A tryptophan on one strand of the DUF427 domain-containing protein from Maritalea marked the site studied here, alongside a pair of loop prolines. The binder was a 122-residue nanobody.

Target sequence: MINDIAPNARSVFADAIVRNPRNRDHYMHIQPVGVLVEIYVVDELIAQSEQAVWLQETGKTIYPPRIYLPKTDLRQELSVLDKKTHCPLKGDASYYSYYGKEIAWSYDIPFNFARTIKGLVSYWPERVRMEIGV

Starting nanobody: QVQLQESGGGLVQAGGSLRLSCAASGRISINYLIGWFRQAPGKEREFVAAVMWYLGNTYNADSVKGRFTISRDNAKNTVSLQMNSLKPEDTAVYYCAAGVMLRSGRFKPAYWGQGTQVTVSS

Computed backbone of the complex, before any changes:
């Protein structure tokens, strides 16, 4: 059953390969998760989306695959942190906390070639629980 | 809560093969890896191989690359480790584990099985 995750009928996000134009060996593959995804912090529902995507980044180092959900599917308000980081493939990242703990990031103004991730939020796997919803 | 149960261990001659299986049950997070660690007597438990439960990406330790293959069985909710070209150095208790990949890229288990003995004789 787990490998038989059916495509979500409401998913509109298509597969995409996004490549850093200045480094062809640095790219990401974005594909729908295809089911309802729920994000929890200590049993509290933070986000719920049928439009979640996997982001698999390839480069000169190991990149853990990440799940991204539309920011518009947040069920709770997150606080913006003063932290910023930069990725040569995606752009500048903003970081967010919930109840004083950093749990998430987003690329609100990604590079134009990476615009498919605009408005998406990802979560630290050690700070949240990620479930398939029913 | 995740429960893991290993099977398939045993005694095999060098050069032989074994297939380990790990049955997983409970509520498994989408971003979890399930995989194998091993511990030889007097040594620390070391990573062997893992697969992302839902996504399917696989990861192998360099010491077993080309000899061990990890796979996931959709219908049975199991993860299997096919171990070929076994050496006496592969003798260990093999543990199934489930957890997340950290920011560093390391697999950090949160749940463990009870272990299954693999013994490779010369």
């Amino acid at each position: 059953m787990i490998n038989d995750i059916a495509p979500n009928a409401r998913s509109v996000f298509a597969d995409a390969i996004v490549r850093n134009p200045r480094n062809r060996d640095h790219y990401m593959h974005i594909q729908p998760v295809g089911v309802l995804v729920e994000i929890y912090v200590v049993d509290e529902l933070i986000a719920q989306s049928e439009q979640a995507v996997w982001l698999q980044e390839t480069g000169k180092t190991i990149y853990p695959p990440r799940i991204y959900l539309p920011k518009t599917d947040l069920r709770q308000e997150l606080s913006v942190l003063d932290k910023k980081t930069h990725c040569p493939l995606k752009g500048d990242a903003s970081y967010y906390s919930y109840y004083g703990k950093e749990i998430a990031w987003s690329y609100d103004i990604p590079f134009n070639f990476a615009r498919t991730i605009k408005g998406l939020v990802s979560y630290w796997p050690e700070r949240v629980r990620m479930e398939i919803g029913v | 809560q995740v429960q893991l149960q290993e099977s398939g261990g045993g005694l095999v001659q060098a050069g032989g093969s074994l297939r380990l299986s790990c049955a997983a049950s409970g509520r498994i997070s989408i971003n979890y890896l399930i995989g194998w660690f091993r511990q030889a007597p007097g040594k620390e438990r070391e990573f062997v191989a893992a697969v992302m439960w839902y996504l399917g990406n696989t990861y192998n330790a360099d010491s077993v690359k080309g000899r061990f293959t990890i796979s996931r069985d959709n219908a049975k909710n199991t993860v299997s480790l096919q171990m070929n070209s076994l050496k006496p150095e592969d003798t260990a208790v093999y543990y199934c584990a489930a957890g997340v990949m950290l920011r560093s890229g390391r697999f950090k288990p949160a749940y463990w099985g009870q272990g299954t003995q693999v013994t490779v004789s010369s």

All structures and outcomes were computed, and none was measured experimentally. Numbering is sequential along each chain, and residues are the nanobody's unless marked as the target's. Initially, CDR1 lay along target M130–I132, CDR2 covered target W54 and P65, and CDR3 reached target P64, W124 and P125. Each variant was built from and compared with the baseline, the best design at that point.

## M52→R

M52, in CDR2, rested against target W54 and P65. With M52→R, the nanobody was predicted to bind far less avidly, and the change was discarded. No reliable pose emerged, perhaps because these nonpolar rings accommodated a charge poorly.

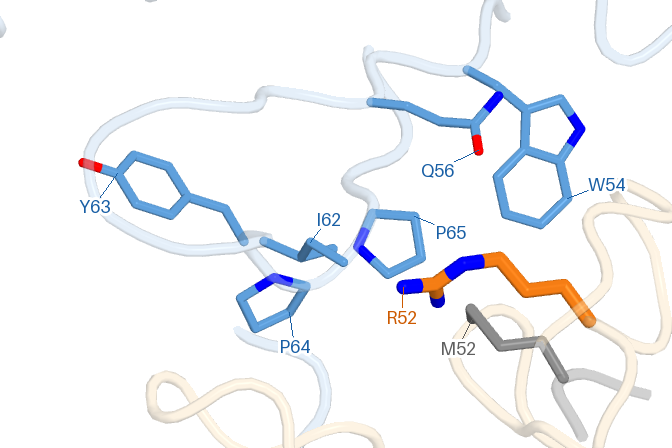
M52→R beside target W54, Q56 and I62–P65, with the old side chain gray, the new one orange and target residues blue. Each close-up shows one of several predicted models, with close polar atoms joined by dashes; some don't hold up in repeat predictions, and the text doesn't count them.

## M52→Y + G105→A

The same methionine was changed together with CDR3's G105, which grazed target P64. This time predicted binding improved, and the variant became the baseline. Y52 lay against target P65, while A105 reached target I62. Aromatic packing on proline or the added methyl group could have been responsible.

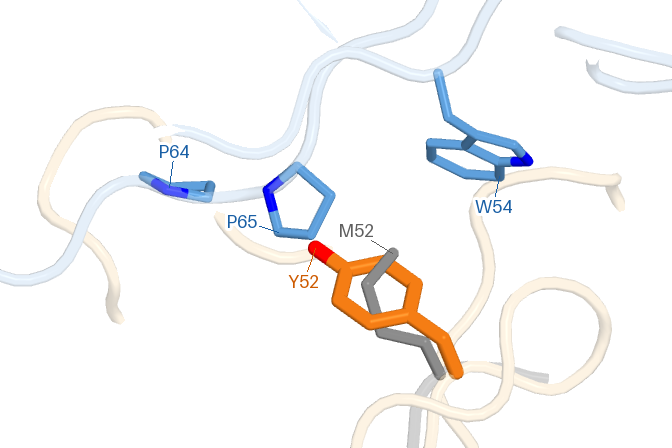
M52→Y beside target W54, P64 and P65.

## R106→E

R106, in CDR3, had no persistent contact with the target. Modelled binding after R106→E was stronger, and the change was carried forward. The glutamate found no partner either, so contacts did not explain the gain, although longer-range electrostatics may have contributed.

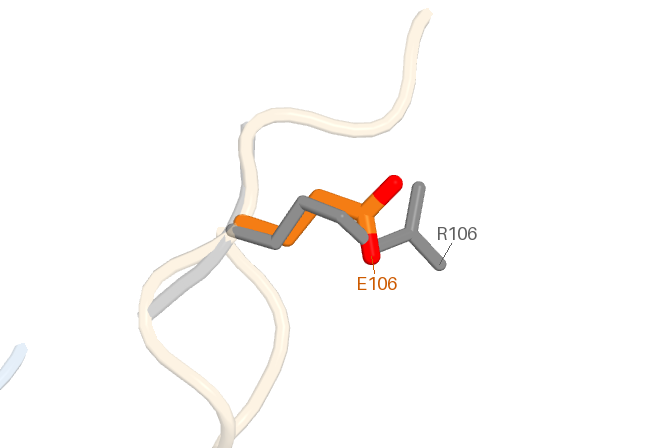
R106→E, with no target residue near enough to show.

## Y52→W + L55→R

In CDR2, Y52 touched target P65, and L55 nestled among target W54, Q56 and P65. The variant was expected to bind far worse. W52 kept its proline contact, while R55 left target Q56 and hydrogen-bonded to target Q31. In CDR1, S29 lost its hydrogen bond to target E131, suggesting that added bulk had shifted the nanobody.

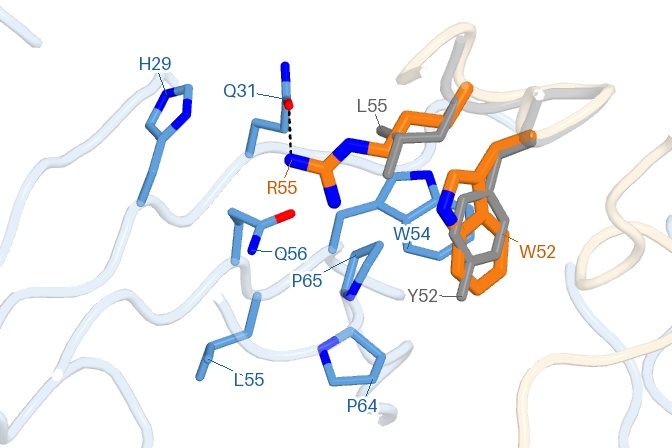
Y52→W + L55→R near target Q31, W54, Q56 and P65.

## S29→G + Y52→S

S29 hydrogen-bonded to target E131, and Y52 covered target P65. When both were shortened, computed binding became much worse. G29 only brushed target M130 and S52 had no lasting partner, although A105 gained contact with target P64. Either lost interaction could have accounted for the decline.

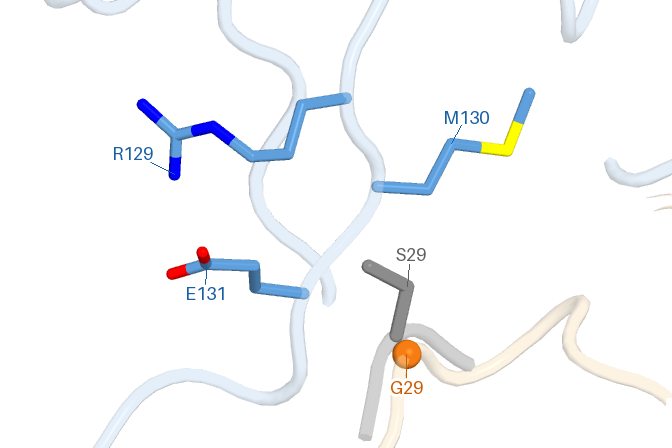
S29→G beside target R129, M130 and E131.

## L55→Y + A105→S

L55 contacted target W54, Q56 and P65, while A105 met target I62. In the predictions, this pair appeared to compromise binding severely. Y55 lost target Q56, S105 merely skimmed target P64, and V100 separated from target P125. Poorer nonpolar packing in either loop was a plausible cause.

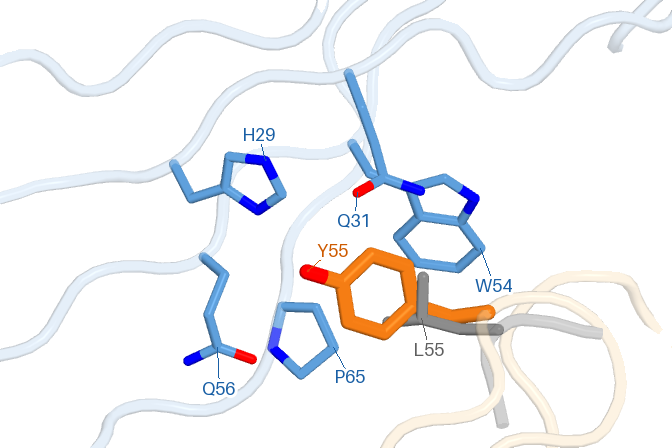
L55→Y near target W54, Q56 and P65.

## N31→D + R103→P

CDR1's N31 leaned on target M130. CDR3's R103 touched target W124 and formed a salt bridge with target E126, though close to the target's positive K83 and R127. With both changes, the nanobody was predicted to bind far less avidly. It could not be placed reliably, and the new charge, the removed salt bridge and proline's rigidity were all possible causes.

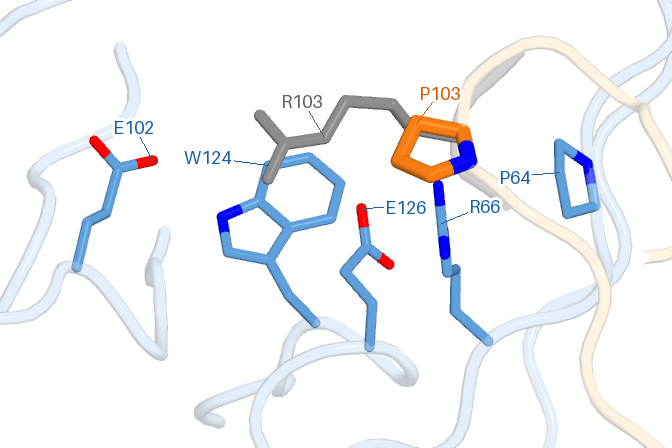
R103→P, overlaid on the baseline pose, near target W124 and E126.

## Y54→W + L55→S

CDR2's Y54 lay against target I132, and L55 against target W54, Q56 and P65. The computed result was a sharp deterioration in binding. No dependable pose was found. Serine may have left a gap, or tryptophan may have been too large.

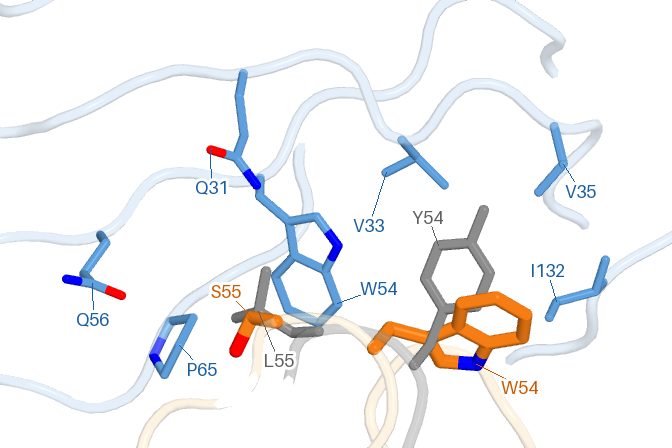
Y54→W + L55→S near target W54, Q56, P65 and I132.

## Y52→D + M101→R

Y52 and CDR3's M101 covered target P65 and P64, respectively. Predicted binding after these changes was much weaker. The pose was uncertain, but both changes directed charges toward prolines, which probably offered little compensation for lost hydration.

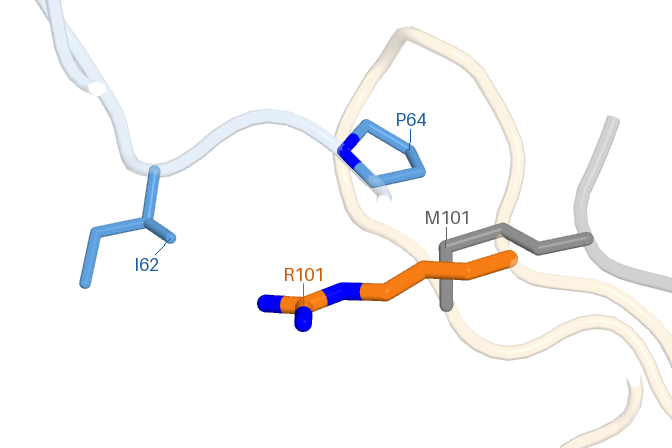
M101→R beside target I62 and P64.

## Y54→L + M101→I

Y54 met target I132, and M101 met target P64. This variant was expected to bind far worse. I101 retained its contact, but L54 only grazed target V33 and V35. I30 gained target V37, W54 and E131, while S29 lost its hydrogen bond. Hydrophobicity without the original shapes was apparently insufficient.

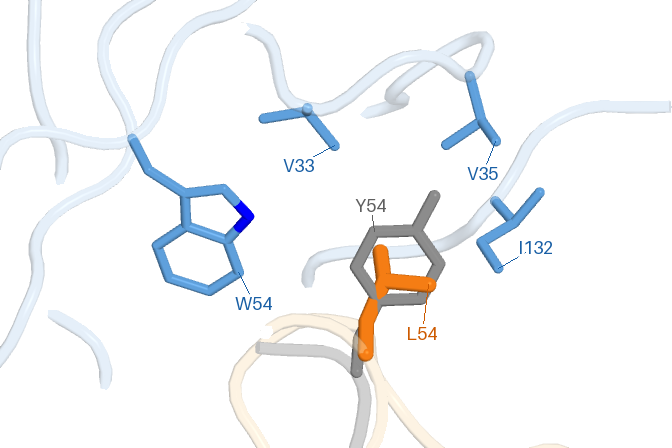
Y54→L among target V33, V35, W54 and I132.

## W53→Y + S104→G

Neither CDR2's W53 nor CDR3's S104 touched the target consistently. When both were replaced, modelled binding got better, giving a new baseline. The new residues also lacked stable contacts, but I30 gained target V33, and R103 no longer lay near target R127. The benefit may have been indirect, through closer packing or less repulsion, and could not be assigned to either change.

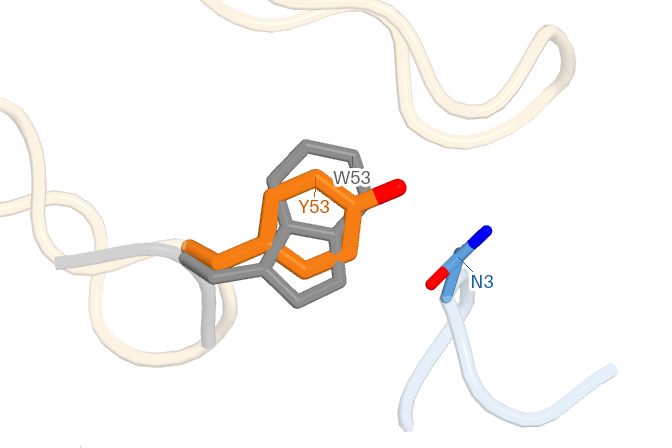
W53→Y near target N3.

## R27→Y

CDR1's R27 formed salt bridges with target E38 and E131 and hydrogen-bonded to the backbone of target I132. In the calculations, R27→Y appeared to undermine binding greatly. No convincing pose remained, probably because a neutral ring could not replace a cation between two carboxylates.

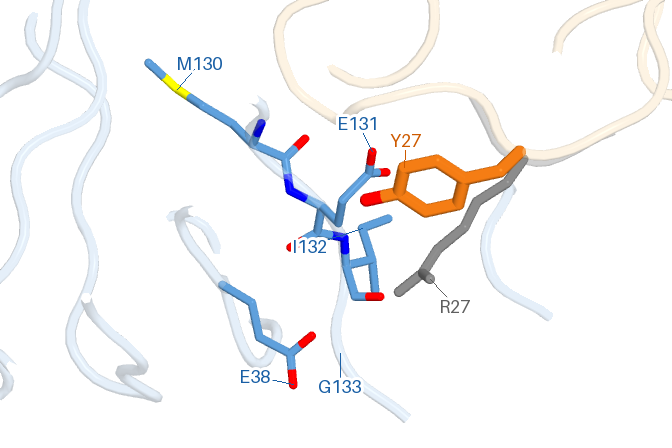
R27→Y, overlaid on the baseline pose, near target E38, E131 and I132.

## S29→L

S29 supplied a hydrogen bond to target E131. With S29→L, the nanobody was predicted to bind much less avidly. Its placement was unresolved. Leucine's greater size and lack of a hydroxyl may both have mattered beside the glutamate.

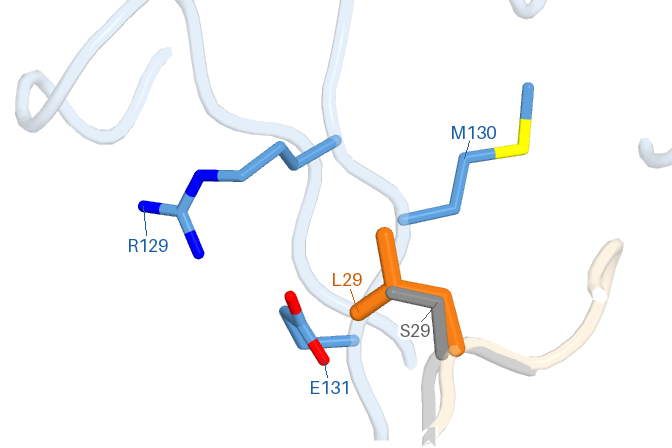
S29→L, overlaid on the baseline pose, beside target R129–E131.

## L55→W

L55 sat among target W54, Q56 and P65. The finding for L55→W was that computed binding deteriorated steeply. Tryptophan kept those partners and I30 gained target W54, but S29 lost target E131 and I30 lost target V33. The larger ring seemed to fit at the expense of CDR1.

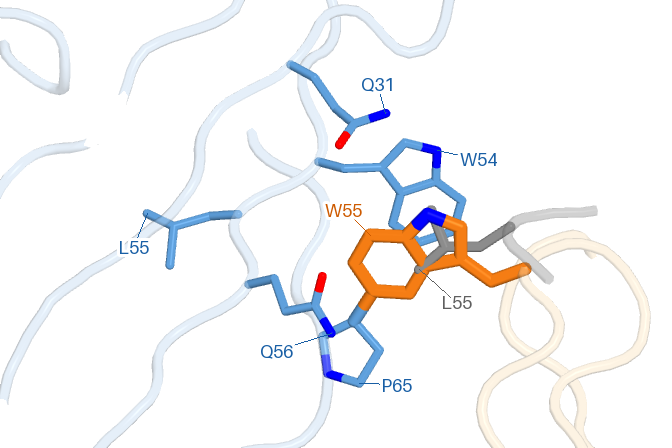
L55→W near target W54, Q56 and P65.

## S29→L + R103→P

S29 bonded to target E131, while R103 engaged target W124 and E126. Predicted binding after the two changes was weaker. L29 rested on target R129 and E131, and P103 kept target W124. The hydrogen bond, the salt bridge and A105's contact with target I62 were gone, which probably contributed. The contacts did not explain why the decline was milder than with S29→L alone.

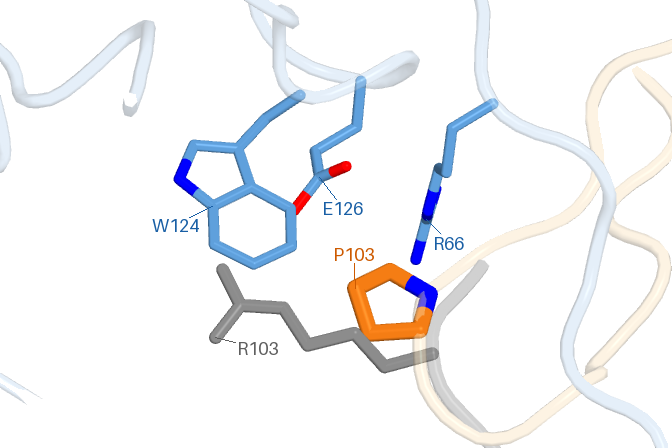
R103→P beside target R66, W124 and E126.

## Y53→V + L55→Y

Y53 had no regular partner, whereas L55 touched target W54, Q56 and P65. The variant was expected to bind far worse. V53 remained unengaged and Y55 lost target Q56, while S29 and I30 lost target E131 and V33, respectively. Bulk at position 55 may again have displaced CDR1.

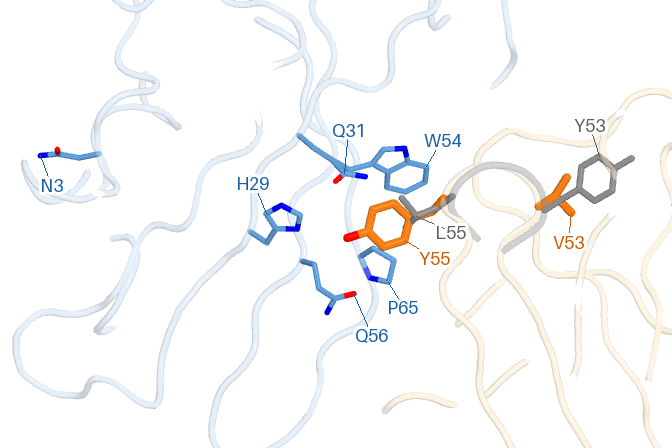
Y53→V + L55→Y near target N3, W54, Q56 and P65.

## The resulting design

The best design combined M52→Y + W53→Y + S104→G + G105→A + R106→E and was predicted to bind far better than the starting nanobody, with a confidently modelled interface.

Final sequence: QVQLQESGGGLVQAGGSLRLSCAASGRISINYLIGWFRQAPGKEREFVAAVYYYLGNTYNADSVKGRFTISRDNAKNTVSLQMNSLKPEDTAVYYCAAGVMLRGAEFKPAYWGQGTQVTVSS

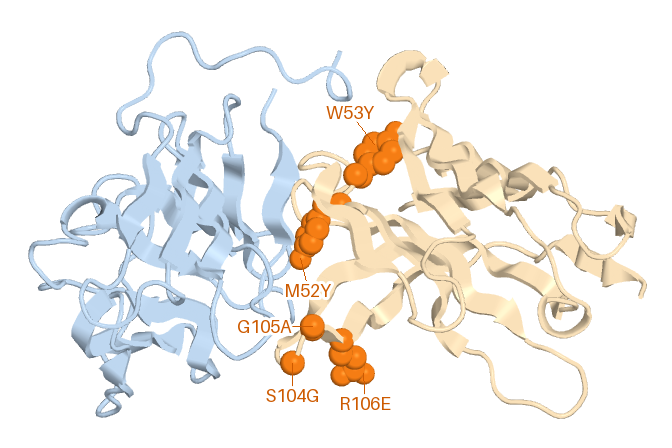
The final complex, with the target pale blue, the nanobody pale orange and changed side chains as orange spheres.

In CDR1, the predictions favored a cation at 27 for target E38 and E131, and a small hydrogen-bonding residue at 29. I30, never varied, added nonpolar packing and a backbone hydrogen bond to target M130. In CDR2, they favored tyrosines at 52 and 54, against target P65 and I132, and a medium-sized aliphatic residue at 55 against target W54. In CDR3, the preferred design set nonpolar V100, M101 and A105 against target P125, P64 and I62, and paired R103 with target E126. Y53, G104 and E106 accompanied gains without steady contacts of their own.

Many of these preferences rested on paired changes. Within that limit, the predictions favored avoiding charges against the target's prolines, extra bulk at 55, and any loss of the polar bonds to target E131.